Designing a minibinder against NEDD8

The target is the ubiquitin-like protein NEDD8: MLIKVKTLTGKEIELDIEPNDKVERIKEKVEEKEGIPPPQQRLIFAGKQMNDDKTATDYKVTHHSFIYLQGKAPNSR

The starting binder is: SVFSKELVKNLIADLSKKYESAKDKSAENILDLVFNGAADALMEVDGVSEKEANKFFDTLIKLTNAGLSKPGSPFEWERLEKDVAGALVLNQ

Folding the sequences together gives this model.
């Protein structure tokens, strides 16, 4: 299913995911496009932070859902 | 609309206070505070749809970035509150 990931700067990324994909796998797909390592990513869906061990189905992610990405290059101080 | 002027006011007041006491005054920390505060505020709103949550985050992030684009000026939390309340309450 196609979902959209939106960054803090307003950039929008499209991902093709499976309903049973774990959030960790979604973060890996984000890394492939944005270069942000998964441990540095926070994904928010419908106002809730997504846990790596859960799946897209666990959060009720559907076709054309928006997920918000908060993430930085490592050591952004 | 599921968002109220009071919710926006309380959110921005809390963020302004956290920012004032923070050592990190960067634009990046302002965005992080706004993002984390928005997530916390949505936990207090019953029955928030995906569309409503997306509008809330999008509005806050967009207007925060607009406020950060003003060179030489301190970040104006009261201006952000007014603009966000206007966009969320009037544009529902």
């Amino acid at each position: 299913m196609l979902i959209k990931v939106k960054t803090l700067t307003g950039k929008e990324i499209e991902l093709d995911i499976e309903p049973n994909d774990k959030v960790e796998r979604i973060k890996e797909k984000v890394e492939e496009k944005e270069g942000i390592p998964p441990p540095q990513q926070r994904l928010i869906f419908a106002g809730k932070q997504m846990n790596d061990d859960k799946t897209a189905t666990d959060y009720k992610v559907t076709h054309h859902s928006f997920i918000y990405l908060q993430g930085k290059a490592p050591n952004s101080r | 609309s599921v968002f109220s002027k009071e919710l926006v006011k309380n959110l921005i007041a809390d963020l302004s206070k956290k920012y004032e006491s923070a050592k990190d005054k960067s634009a990046e920390n302002i965005l992080d505070l706004v993002f984390n505060g928005a997530a916390d505020a949505l936990m207090e709103v019953d029955g928030v749809s995906e569309k409503e949550a997306n509008k809330f985050f999008d509005t806050l992030i967009k207007l925060t970035n607009a406020g950060l684009s003003k060179p030489g000026s301190p970040f104006e939390w009261e201006r952000l509150e007014k603009d966000v309340a206007g966009a969320l309450v009037l544009n529902q």

All structures and binding effects here are computed predictions, not measurements.

1. The A39V+M43E substitutions enhance predicted affinity, and this variant becomes the current lead. In the binder's helix 2, A39 only grazes target G47, whereas the larger V39 rests against target I44. Position 43 makes no lasting contact either way. Some contacts elsewhere drop away, but covering the hydrophobic I44 plausibly outweighs them.

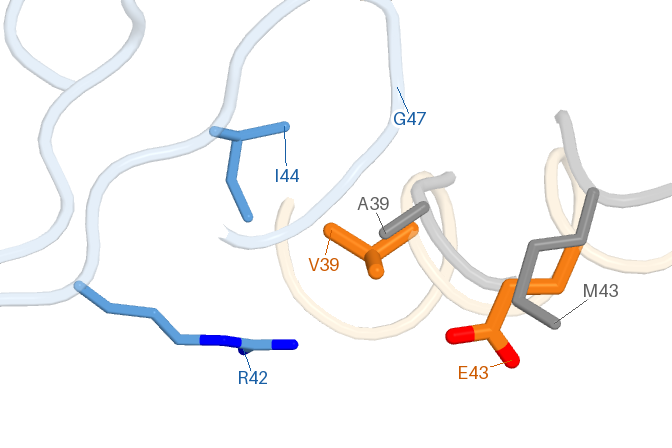
A39V+M43E near target R42, I44 and G47, with old side chains gray, new ones orange and target residues blue. Here and below, any dashes link polar atoms that lie close in one sampled model; the discussion ignores those that don't recur across predictions.

2. The consequence of S16T+N36S+D83N is essentially preserved binding in the model, and the current lead stays. Serine at position 36 of helix 2 hydrogen-bonds to target R42 and Q70 just as asparagine does, so a smaller polar group seems adequate. Binder positions 16 and 83 lie off the interface.

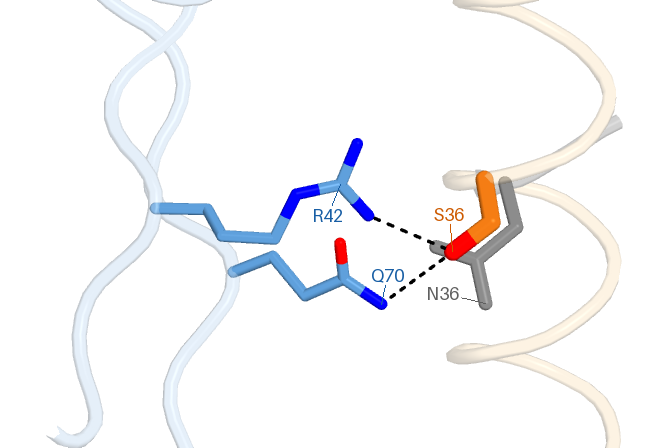
N36S with target R42 and Q70.

3. In summary, V45I+D46E+I61L is a predicted improvement, and it becomes the current lead. The binder's loop positions 45 and 46 have no steady hold on the target. In helix 3, L61 meets target L8 and Y68, as I61 did. Leucine may fit better or favor the helix, but the contacts do not explain the gain.

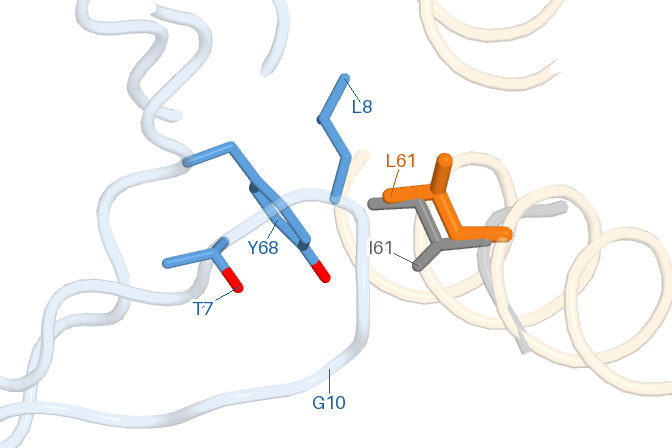
I61L with target T7, L8, G10 and Y68.

4. According to the structural model, A53S+N65Q+S73Y decreases binding, so we set it aside. In helix 3, S53 stays against target A46 and adds a hydrogen bond to the target's G47 backbone. The longer Q65 bonds to the backbone of target T9 instead of L8, and binder L31 loses touch with L8. Binder Y73 contacts nothing on the target. A looser hold around L8 may be the cost.

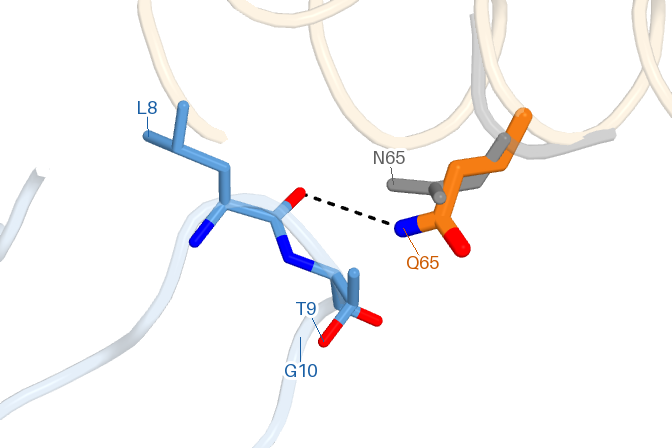
N65Q with target L8, T9 and G10.

5. The likely effect of V39A+F57E+D58E is that binding gets much weaker, and the current lead stands. Binder E58 keeps the salt bridge to target K6. However, A39 withdraws from target I44, and so does position 57 in helix 3, where glutamate still touches target Y68 and bonds to the G47 backbone. The binder's N54 also loses its backbone hydrogen bond with Y68. Uncovering I44 while placing a charge nearby probably hurts.

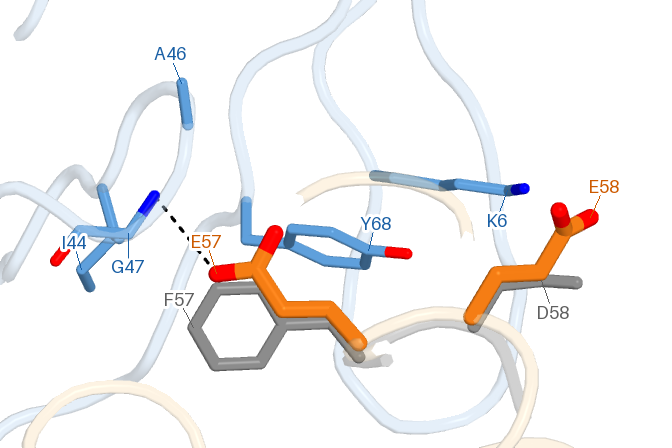
F57E+D58E with target K6, I44, A46, G47 and Y68.

6. The L42S+N65A substitutions are roughly neutral for predicted affinity and are not kept. In helix 2, L42 only brushes target G47, while S42 hydrogen-bonds to its backbone, and this stretch of the binder picks up target K48 and Q49. Meanwhile, A65 gives up asparagine's contacts with target L8 and T9. Gains at one edge may offset losses at the other.

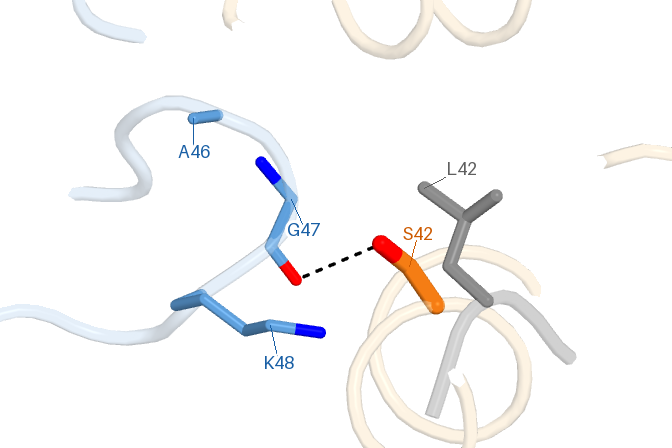
L42S with target A46, G47 and K48.

7. The predicted consequence of D32E+L42F is weakened binding, so the current lead is unchanged. In helix 2, E32 retains the hydrogen bond to target Q70 and also leans on that residue. Binder F42 settles against target G47 and makes a backbone hydrogen bond with K48. Binder E50 loses target A46, but the contacts offer no clear explanation, since most of the changes are gains.

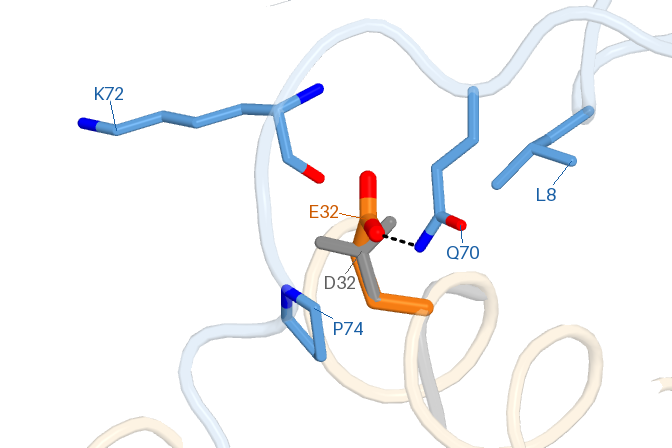
D32E with target L8, Q70, K72 and P74.

8. For N36K+V39A+E50D, the computed verdict is a major setback, and we discard it. The model cannot place this binder reliably, so we can only reason from the old contacts. Lysine replaces a hydrogen-bond partner of the positively charged target R42, alanine shrinks the cover over target I44, and aspartate shortens the helix 3 side chain lying on target F45 and A46. Any of these could contribute.

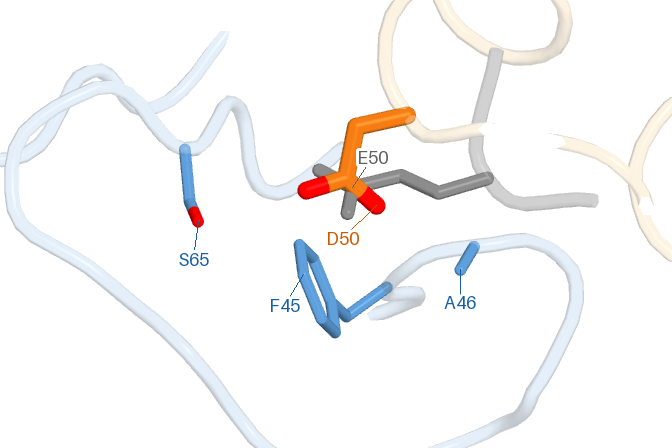
E50D with target F45, A46 and S65.

9. According to the model, V39A+A41I+I45V reduces binding, and it is dropped. Binder positions 41 and 45 make no sustained target contact before or after. A39 merely skims target R42, I44 and G47, where valine sat firmly on I44. That loss is the likeliest cause, consistent with the first variant, although the other substitutions could act indirectly.

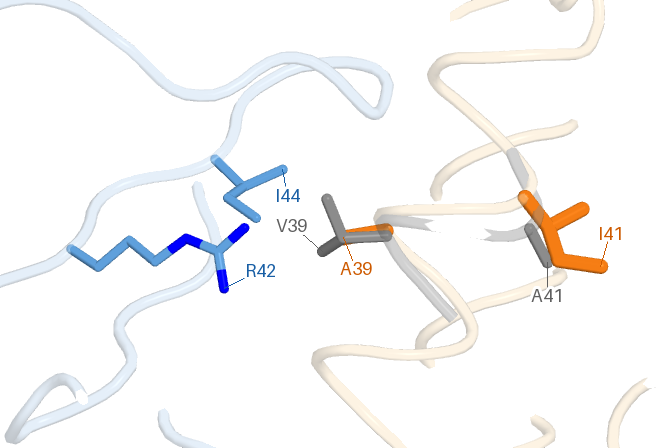
V39A+A41I with target R42 and I44.

10. With G47D+F57L+L90E, binding is expected to get stronger, and this variant becomes the current lead. Binder positions 47, in a loop, and 90, in helix 4, are away from the interface. Binder F57 touched target I44, G47 and Y68, while the smaller L57 keeps only Y68, and binder E28 loses its salt bridge to target K72. Fewer contacts hardly explain a gain, though leucine may sit more comfortably here.

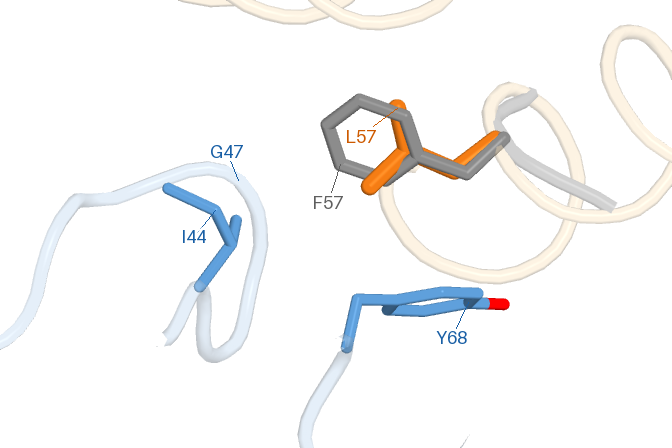
F57L with target I44, G47 and Y68.

11. The L31I+F35H+V39F substitutions sharply reduce predicted affinity and are not carried forward. No trustworthy binding arrangement emerges. In the current lead, these helix 2 residues form a hydrophobic face, with L31 on target L8, V39 on target I44, and F35 spanning target L8, I44, Y68 and Q70. Histidine makes that face more polar and phenylalanine at 39 may crowd it, but we cannot separate their effects.

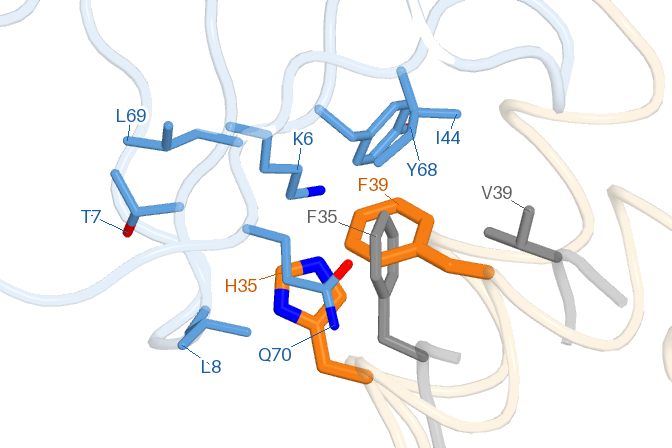
F35H+V39F with target K6, T7, L8, I44, Y68, L69 and Q70.

12. The modelled consequence of L31V+V39T+E50K is weaker binding, so we keep the current lead. The old contacts survive, with binder V31 on target L8, T39 on target I44, and K50 on target F45 and A46. K50 even adds a hydrogen bond to the target's K60 backbone. The contacts leave the decline unexplained, though valine offers less nonpolar surface than leucine, and threonine brings a hydroxyl to a greasy spot.

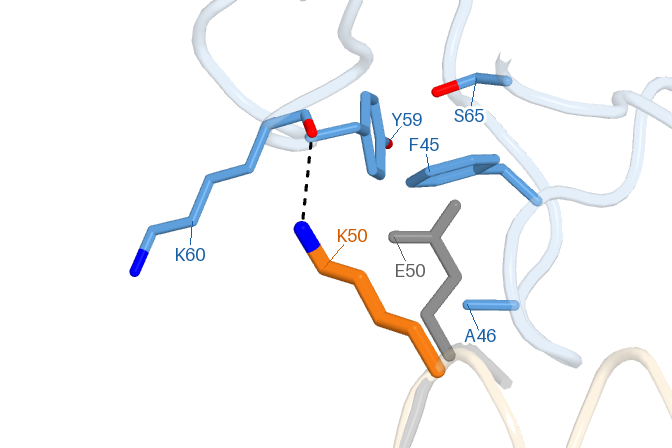
E50K with target F45, A46, Y59, K60 and S65.

13. In summary, D24H+L57H+L61W is a large predicted setback and is set aside. The binder's placement becomes too uncertain to read contacts from. Its loop position 24 had none to lose, but L57 lay against target Y68, and L61 against target L8 and Y68. A polar histidine and a bulky tryptophan may suit that snug hydrophobic site poorly.

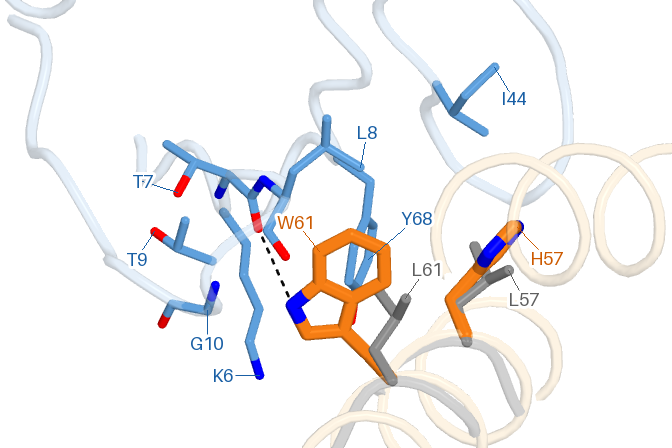
L61W+L57H with target K6, T7, L8, T9, G10, I44 and Y68.

14. According to the structural model, F35N+K55A+L57F greatly decreases binding, and the current lead remains. Binder N35 still touches target L8 and Q70, and hydrogen-bonds to Q70, but no longer reaches I44 or Y68. Binder F57 adds contact with target I44, while position 55 stays off the interface. Losing the central aromatic ring at 35 probably matters, although F57 may share the blame.

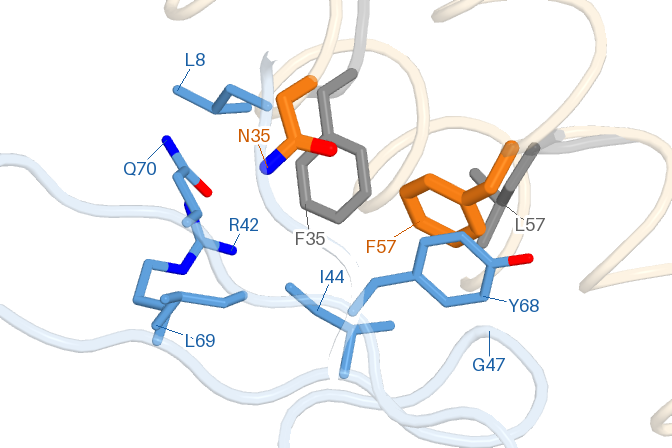
F35N+L57F with target L8, R42, I44, G47, Y68, L69 and Q70.

15. The likely effect of E28W+D58W is far weaker binding, so it goes no further. The model finds no dependable way to seat this binder. In helix 2, E28 only grazed target A73, but D58 in helix 3 formed the salt bridge to target K6. Tryptophan cannot supply that charge, and its bulk at either position might obstruct the approach.

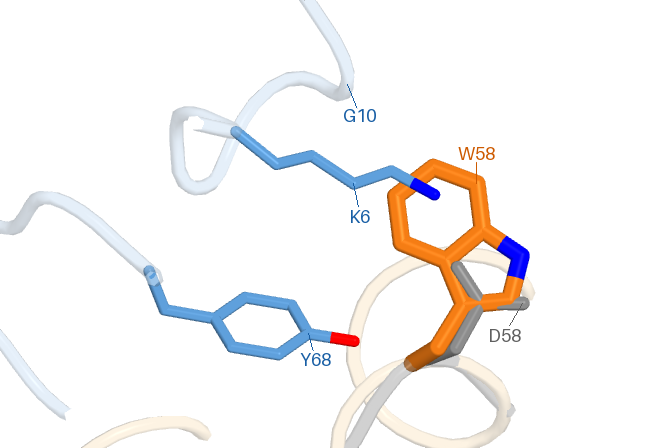
D58W laid onto the earlier design's pose, with target K6, G10 and Y68.

16. The L15V+N36D+A85V substitutions leave predicted affinity about the same and are not adopted. Binder D36 turns the hydrogen bond with target R42 into a salt bridge and keeps the bond to Q70. Binder positions 15 and 85 do not engage the target. The charge pairing brings no evident benefit, perhaps because charged groups are costly to strip of water.

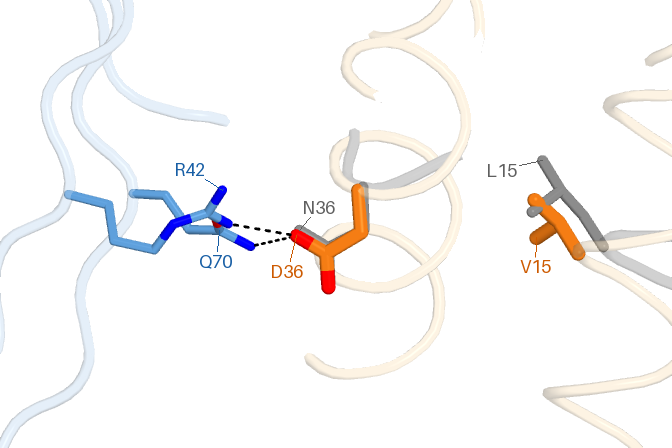
N36D+L15V with target R42 and Q70.

17. The predicted consequence of N36D+L57F is weakened binding, and the current lead holds. Binder D36 again pairs with target R42 and Q70, while F57 reaches target I44 and G47 in addition to Y68. Because N36D was tolerated in the previous variant, suspicion falls on phenylalanine. This supports, without proving, a preference for leucine at 57 despite its smaller footprint.

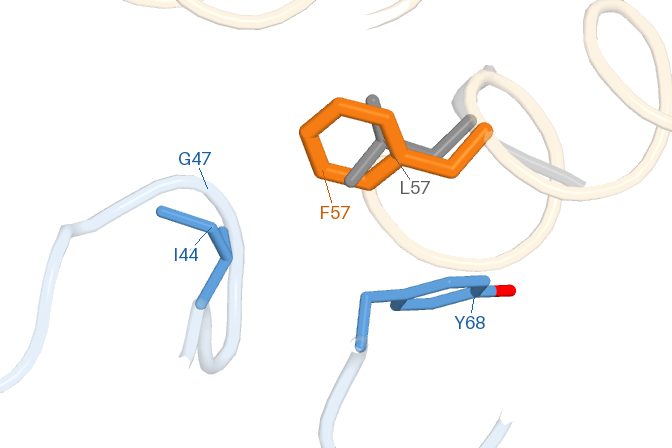
L57F with target I44, G47 and Y68.

The best design overall is variant 10, carrying A39V+M43E+V45I+D46E+G47D+F57L+I61L+L90E. It is predicted to bind far better than the starting binder, through a confidently modelled interface.

Its sequence is: SVFSKELVKNLIADLSKKYESAKDKSAENILDLVFNGAVDALEEIEDVSEKEANKFLDTLLKLTNAGLSKPGSPFEWERLEKDVAGALVENQ

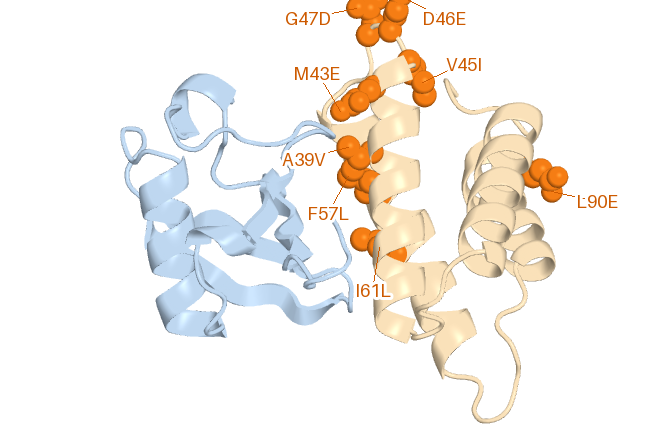
The whole final complex, with the target pale blue, the binder pale orange and side chains that differ from the start as orange spheres.

So what does NEDD8 want from a binder? The predictions favor a well-fitted hydrophobic face over target L8, I44 and Y68. Helix 2 supplies it through L31, the aromatic F35 and the compact V39, and helix 3 through leucines at 57 and 61. Beside them, binder E50 and A53 cover the target's F45 and A46 loop.

Around that core, the predictions favor polar partners: an acidic residue at binder position 58 for target K6, D32 for target Q70, and a small hydrogen-bonding residue at 36 for target R42 and Q70, where asparagine, serine and aspartate all appear workable. Binder N54 bonds to target Y68 through the backbone, and N65 to the backbone of target L8.

The variants that fare poorly in the model suggest avoiding alanine at 39, polar or charged residues in the hydrophobic face, lysine opposite target R42, and oversized aromatics at 39, 58 or 61. These substitutions all came in combinations, so each warning is an inference. Throughout, additional contacts alone are no guarantee of better predicted binding.